Side-chain substitutions in a minibinder for a DUF177 domain-containing protein

The starting design is a 73-residue minibinder whose two helices lie against a DUF177 domain-containing protein from Acidithrix.

Target sequence: MSNRDFKVSVTKLLSHPGEPLEVELAGLIGDQFVSSAWVEEGSTTHLSGSLEAVHSGVMFSGVAKVNIVTECRRCLCHSKADLVVEIRELFESDYKEDEGDTYPIHGEFVDLEEMVRDAVVLALPPAPLCKEECAGLCVTCGVDKNLVSCGHDNQGRDPRFSILDQLR

Starting design: NIIIKLIIILRELKDEILIDLQKEYQRLLKENPDDPRERRRIKKAYRKILNKIIEIFDSPIQFLIDILKKILQ

Binder helix 1 runs past the target's Val139, Arg73, Ala127 and Pro126. Helix 2 presents arginines and lysines to the target's acidic Glu89, Glu92, Asp101 and Asp118, and also meets nonpolar residues including Met59, Leu122 and Val34. All structures and binding effects described here are computed, not measured. Substitutions are always in the binder, and each variant is built on and compared with the working design, the best found up to that point.

1. Glu16→Gln/Arg40→Asn/Arg41→Asn. Glu16 has no lasting target contact, Arg40 rests against the target's Asp101 and Tyr103 and forms a salt bridge with Asp118, and Arg41 pairs with Asp101. The variant ranks worse. Asn40 hydrogen-bonds to the target backbone at Gly100 and Asp101, Asn41 only grazes Asp101, and the binder repositions. Short, neutral side chains may serve this acidic patch less well, though the substitutions are not separated.

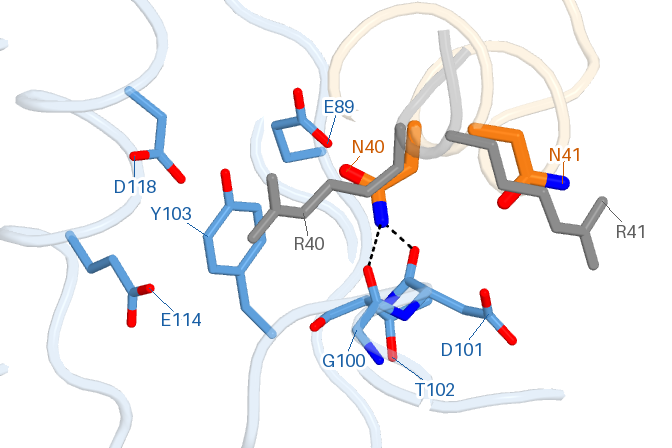
Arg40→Asn/Arg41→Asn near target Asp101, Tyr103 and Asp118, with old side chains gray, new ones orange and target residues blue. In every panel, a dashed line is a polar contact in that particular model; the discussion ignores those that don't recur across predictions.

2. Arg40→Asn alone replaces the side chain spanning the target's Asp101, Tyr103 and Asp118. The modelled interaction gets weaker. Asn40 reaches only Asp101, and binder Arg47 loses target Val121. Asparagine is probably too short to cover this site.

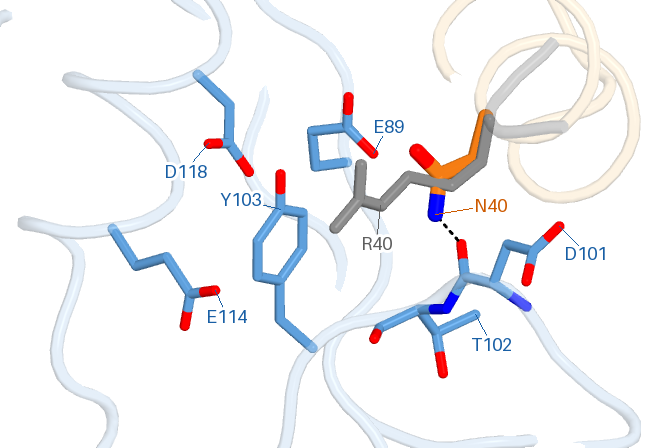
Arg40→Asn with target Asp101, Tyr103 and Asp118.

3. Leu50→Arg/Ser59→Gly. Leu50 lies against target Val34, while Ser59 is off the interface. The pair is predicted to stabilize the complex and enters the working design. Arg50 keeps Val34 and adds a hydrogen bond to the backbone of target Val121, although binder Ile54 loses Ser35. Arginine's combination of a nonpolar stem and a hydrogen-bonding tip is a plausible cause, but Gly59 may also contribute.

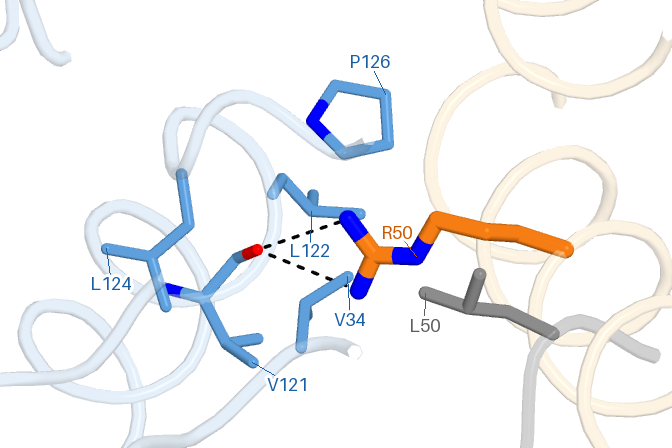
Leu50→Arg with target Val34 and Val121.

4. Pro36→Val changes a helix 2 residue that touches the target's Met59 and Leu90. It ranks better and is carried forward. Val36 holds both contacts and also reaches target Glu89, while binder Ile54 regains Ser35 and Arg47 loses Leu122. The branched, nonpolar side chain probably fits this hydrophobic spot better than the proline ring.

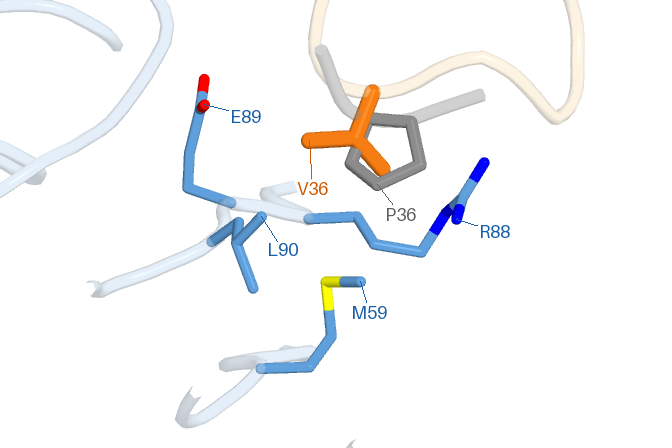
Pro36→Val with target Met59, Glu89 and Leu90.

5. Gln22→Tyr/Val36→Ser. Gln22 sits against target Pro126, and Val36 against Met59, Glu89 and Leu90. Together the substitutions are predicted to destabilize the complex. Tyr22 stays on Pro126, but binder Leu18 loses that contact and Ser36 has no stable partner. Serine may be too small and polar for its site, or tyrosine may displace its neighbour.

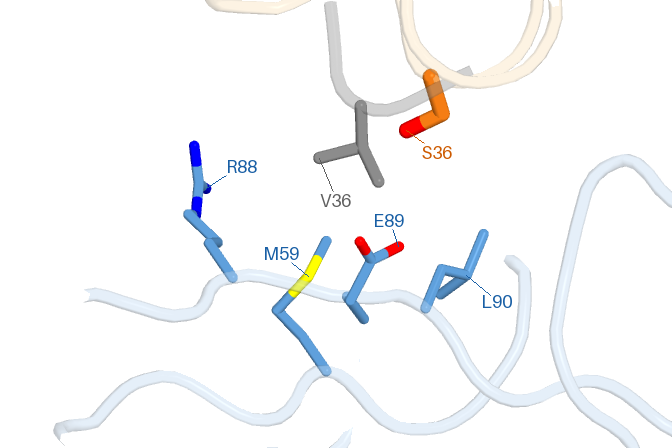
Val36→Ser with target Met59, Glu89 and Leu90.

6. Ile8→Leu/Arg37→Val/Arg40→Leu. Ile8 touches target Val139, Arg37 pairs with Glu92 and lies along Asp101 and Thr102, and Arg40 engages Asp101, Tyr103 and Asp118. The modelled interaction gets much weaker. Leu8 keeps Val139, but Val37 leaves the interface and Leu40 retains only Asp101. The binder settles differently, and its Arg41 loses the salt bridge to Asp101. Shorter hydrocarbon side chains likely offer too little reach and no counter-charge for this acidic surface.

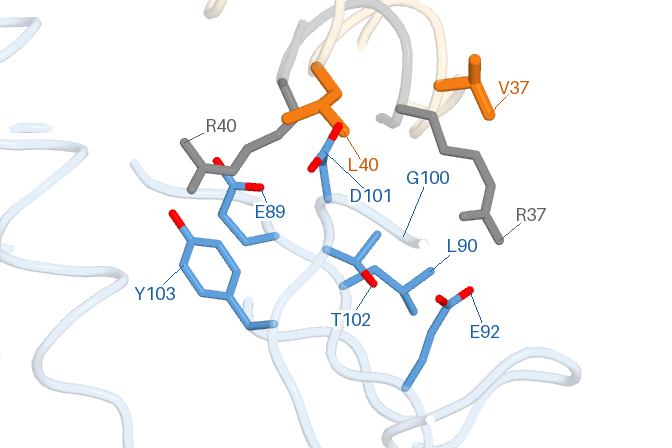
Arg37→Val/Arg40→Leu with target Glu92, Asp101 and Tyr103.

7. Asp34→Gly/Arg41→Lys. Asp34, in the binder's loop, brushes target Arg88, and Arg41 forms a salt bridge with Asp101. The ranking is about the same, so the working design stands. Gly34 makes no contact, and Lys41 touches Asp101 without the bridge, which suggests that this ion pair adds little.

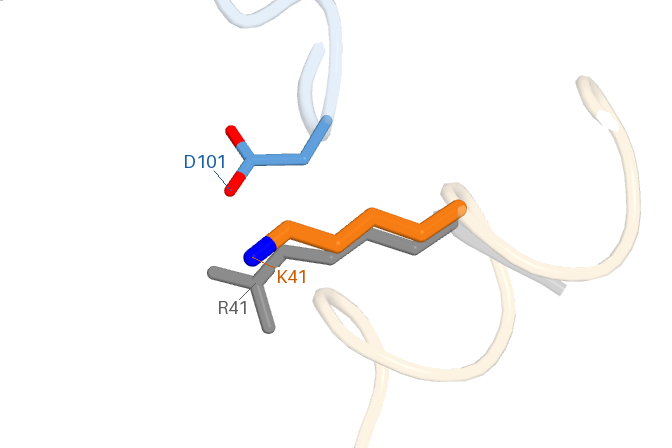
Arg41→Lys with target Asp101.

8. Lys5→Glu/Gln22→Glu/Lys69→Arg. Neither lysine has a persistent partner, and Gln22 touches target Pro126. Predicted stability is essentially unchanged, and the variant is not kept. Glu22 stays on Pro126, Glu5 skims Val139, and Arg69 hydrogen-bonds to the backbone of Arg168. Binder Ile4 and Ile8 also gain Arg160 and Ile163, respectively, yet the added contacts bring no net benefit.

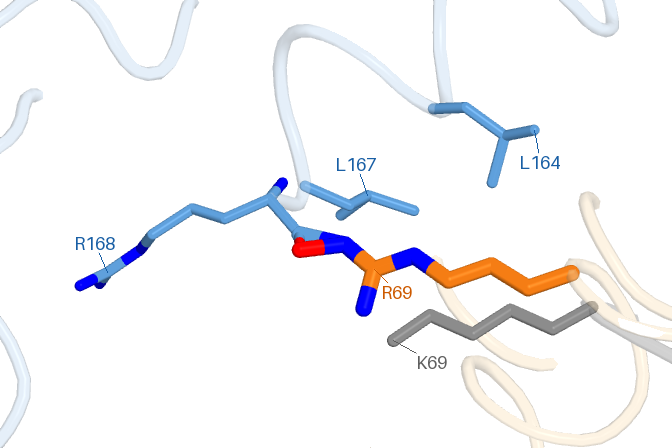
Lys69→Arg with target Leu164, Leu167 and Arg168.

9. Asp15→Met/Gln22→Glu/Arg40→Met. Asp15 lies against the target's Arg73 and Ala127, Gln22 against Pro126, and Arg40 against Asp101, Tyr103 and Asp118. The modelled interaction gets stronger, and all three substitutions join the working design. Met15 and Glu22 keep their predecessors' partners. Met40 gives up the Asp118 salt bridge and a hydrogen bond to Tyr103, but still covers Asp101 and Tyr103, so reach may matter more than charge there. Met15 could suit the nonpolar parts of its site, but the contacts do not identify the source of the gain.

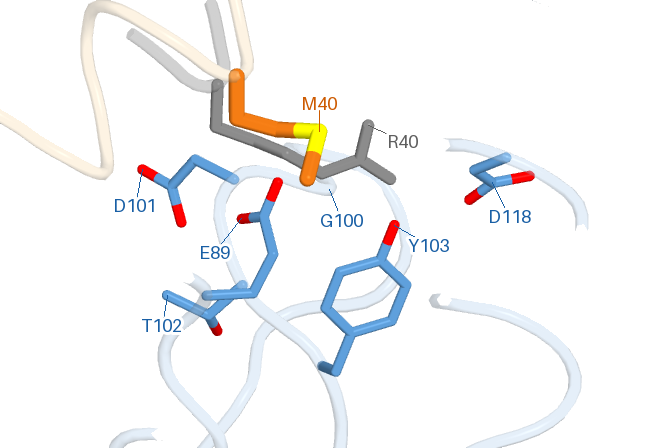
Arg40→Met with target Asp101, Tyr103 and Asp118.

10. Ile4→Leu/Met15→Gly/Ile71→Glu. Ile4 touches target Phe161, Met15 touches Arg73 and Ala127, and Ile71 has no regular partner. The variant ranks level with the working design and is set aside. Leu4 makes only faint contact with target residues 139–142, and Gly15 with Arg73 and Ala127. A new salt bridge between binder Glu12 and target Arg74 may compensate, or methionine may not be essential at position 15.

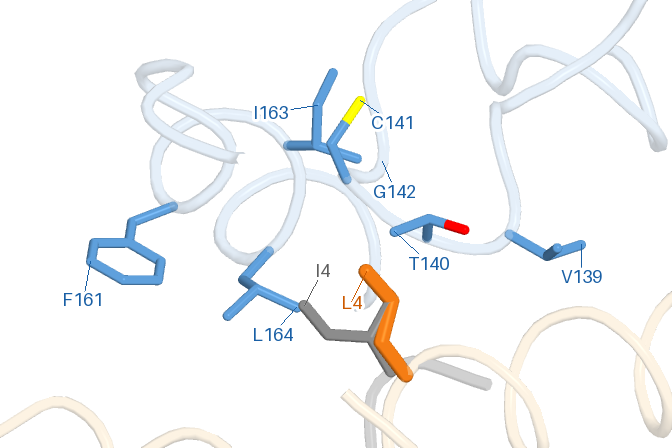
Ile4→Leu with target Val139, Cys141 and Phe161.

11. Asn1→Asp/Arg50→Val. Asn1 grazes target Thr140, while Arg50 lies on Val34 and hydrogen-bonds to the Val121 backbone. This pair is predicted to destabilize the complex substantially. Asp1 lightly contacts Arg160, and Val50 loses the hydrogen bond and nearly all contact with Val34. Position 50 is the likelier cause, since valine is short and has no polar tip, though it is not tested alone.

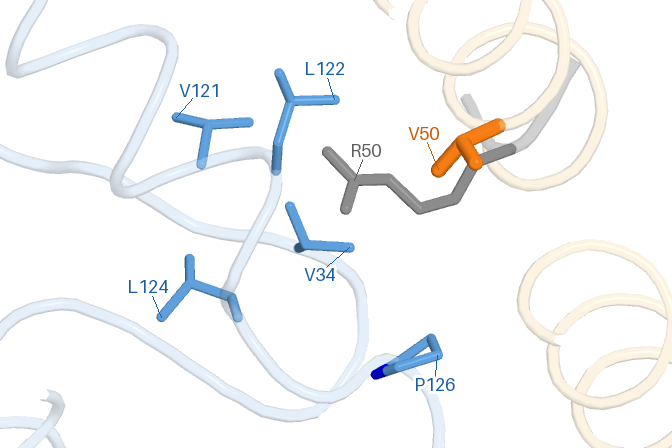
Arg50→Val with target Val34 and Val121.

12. Arg41→Lys/Lys69→Arg. Arg41 pairs with target Asp101, and Lys69 lightly touches Leu164 and Arg168. The modelled interaction hardly changes, and neither substitution is adopted. Lys41 makes marginal contact with Asp101, as does Arg69 with Leu164, Leu167 and Arg168. Both positions appear to accept either basic residue.

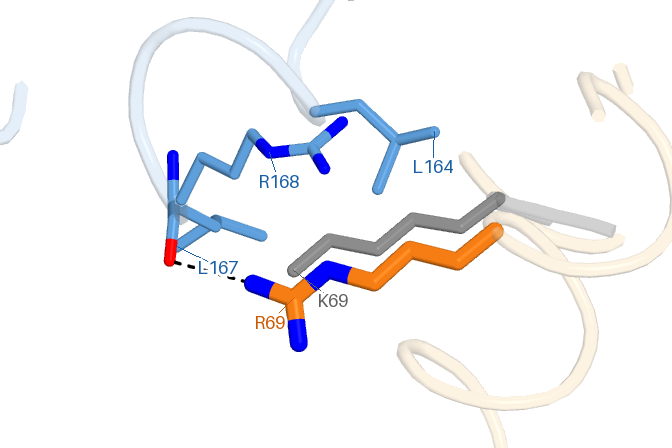
Lys69→Arg with target Leu164, Leu167 and Arg168.

13. Ile19→Trp/Met40→Lys. Ile19 sits against the target's Arg73 and Ala127, and Met40 against Asp101 and Tyr103. The variant ranks far worse. Trp19 keeps only slight contact with its site, whereas Lys40 holds both partners, adds Thr102 and hydrogen-bonds to Tyr103. The contacts point to a poor fit of the bulky tryptophan, but a cost from lysine cannot be excluded.

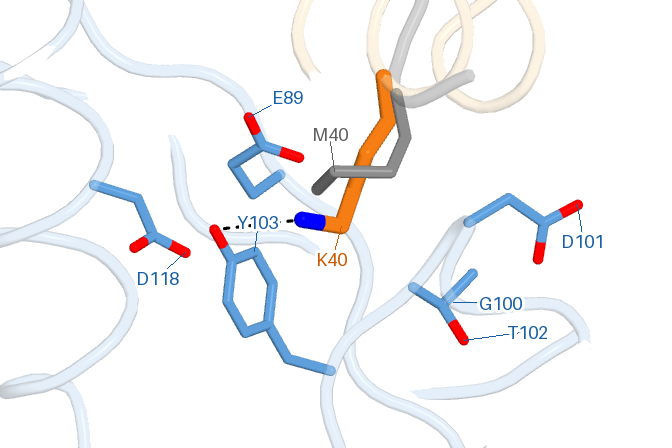
Met40→Lys with target Asp101, Thr102 and Tyr103.

14. Met40→Arg restores the original residue where methionine covers the target's Asp101 and Tyr103. The ranking holds steady, and Met40 stays. Arg40 recovers the Tyr103 hydrogen bond and the Asp118 salt bridge, whose value may be offset by the cost of taking charged groups out of water. The tie suggests that the gain in variant 9 arises from position 15, position 22 or both.

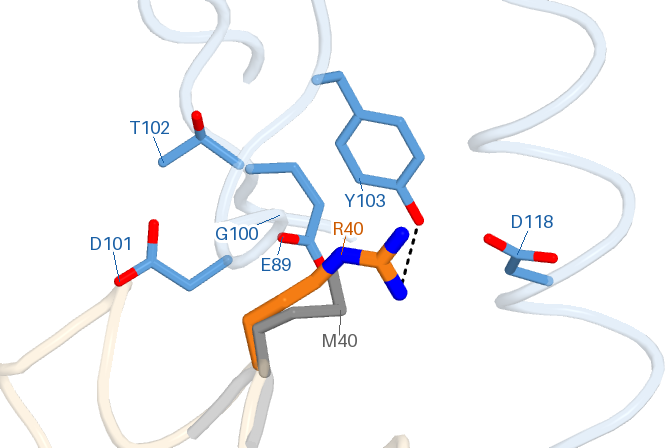
Met40→Arg with target Asp101, Tyr103 and Asp118.

15. Arg41→Gln removes the charge from a residue paired with target Asp101. No appreciable change in stability is predicted, and Arg41 is retained. Gln41 only brushes Asp101. The salt bridge appears dispensable, perhaps because binder Arg37 also engages that aspartate.

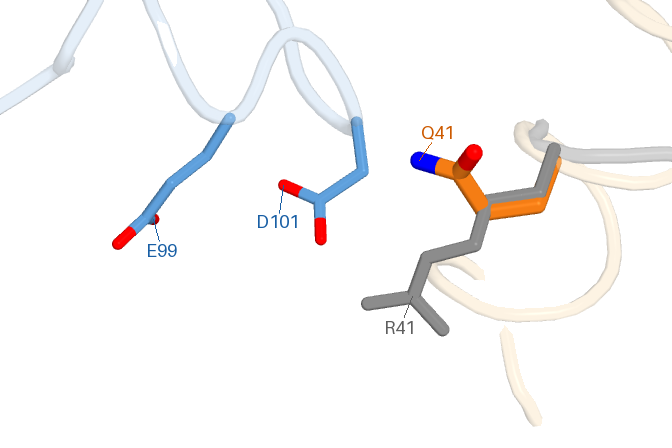
Arg41→Gln with target Glu99 and Asp101.

16. Lys69→Glu reverses the charge of a residue in slight contact with the target's Leu164 and Arg168. The variant ranks about equal and is not taken forward. Glu69 has no lasting partner, consistent with a position at the margin of the interface.

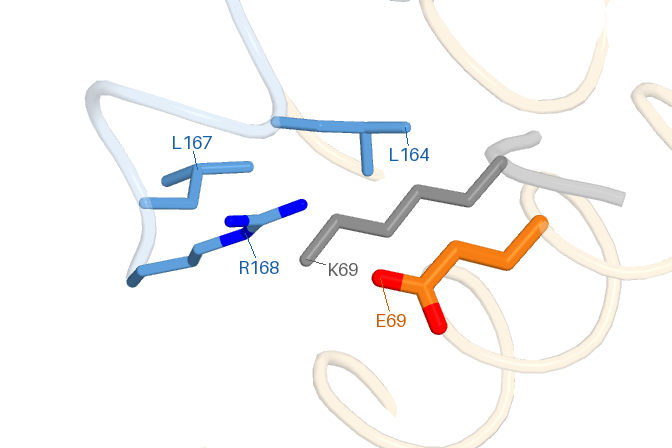
Lys69→Glu with target Leu164, Leu167 and Arg168.

17. Ile4→Leu/Glu16→Asn. Ile4 rests on target Phe161, and Glu16 is off the interface. The modelled interaction is about as strong as before, leaving the working design unchanged. Leu4 lies against target Cys141 instead, and Asn16 has no partner. One nonpolar contact seems able to stand in for the other.

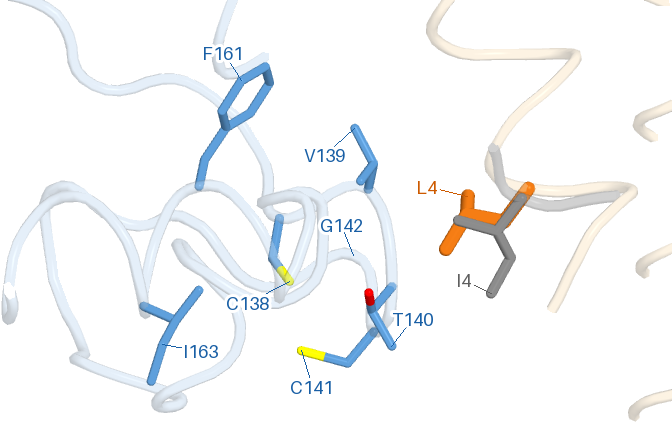
Ile4→Leu with target Cys141 and Phe161.

The best design overall is variant 9, which ranks far better than the start and has a confidently predicted interface. It carries Asp15→Met/Gln22→Glu/Pro36→Val/Arg40→Met/Leu50→Arg/Ser59→Gly.

Final design: NIIIKLIIILRELKMEILIDLEKEYQRLLKENPDDVRERMRIKKAYRKIRNKIIEIFDGPIQFLIDILKKILQ

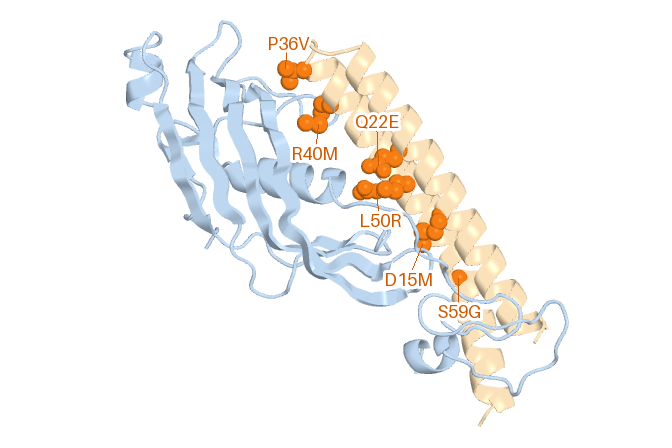
The final complex, with the target pale blue, the binder pale orange and side chains that differ from the start as orange spheres.

For this target, the predictions favor long side chains at several helix 2 positions. Binder position 40 does equally well with methionine or arginine across the target's Asp101 and Tyr103, and worse with asparagine. Position 36 favors valine over proline beside Met59. Evidence from combined substitutions also supports arginine at 50, spanning Val34 and the Val121 backbone, arginine at 37 facing Glu92, and isoleucine at 19 against Arg73 and Ala127.

The final model also pairs binder Lys43 with Glu89, Arg47 with Asp118 and Arg11 with Glu71, and sets Leu18 on Pro126 and Tyr46 on Leu122, although these positions are untested. Met15 and Glu22 are reasonable to keep, without individual evidence of benefit. Positions 4, 41 and 69 tolerate some change, and extra contacts at the margin bring no predicted gain. The predictions argue against asparagine at 40 and, less directly, against serine at 36, valine at 37 or 50, leucine or lysine at 40, tryptophan at 19 and tyrosine at 22.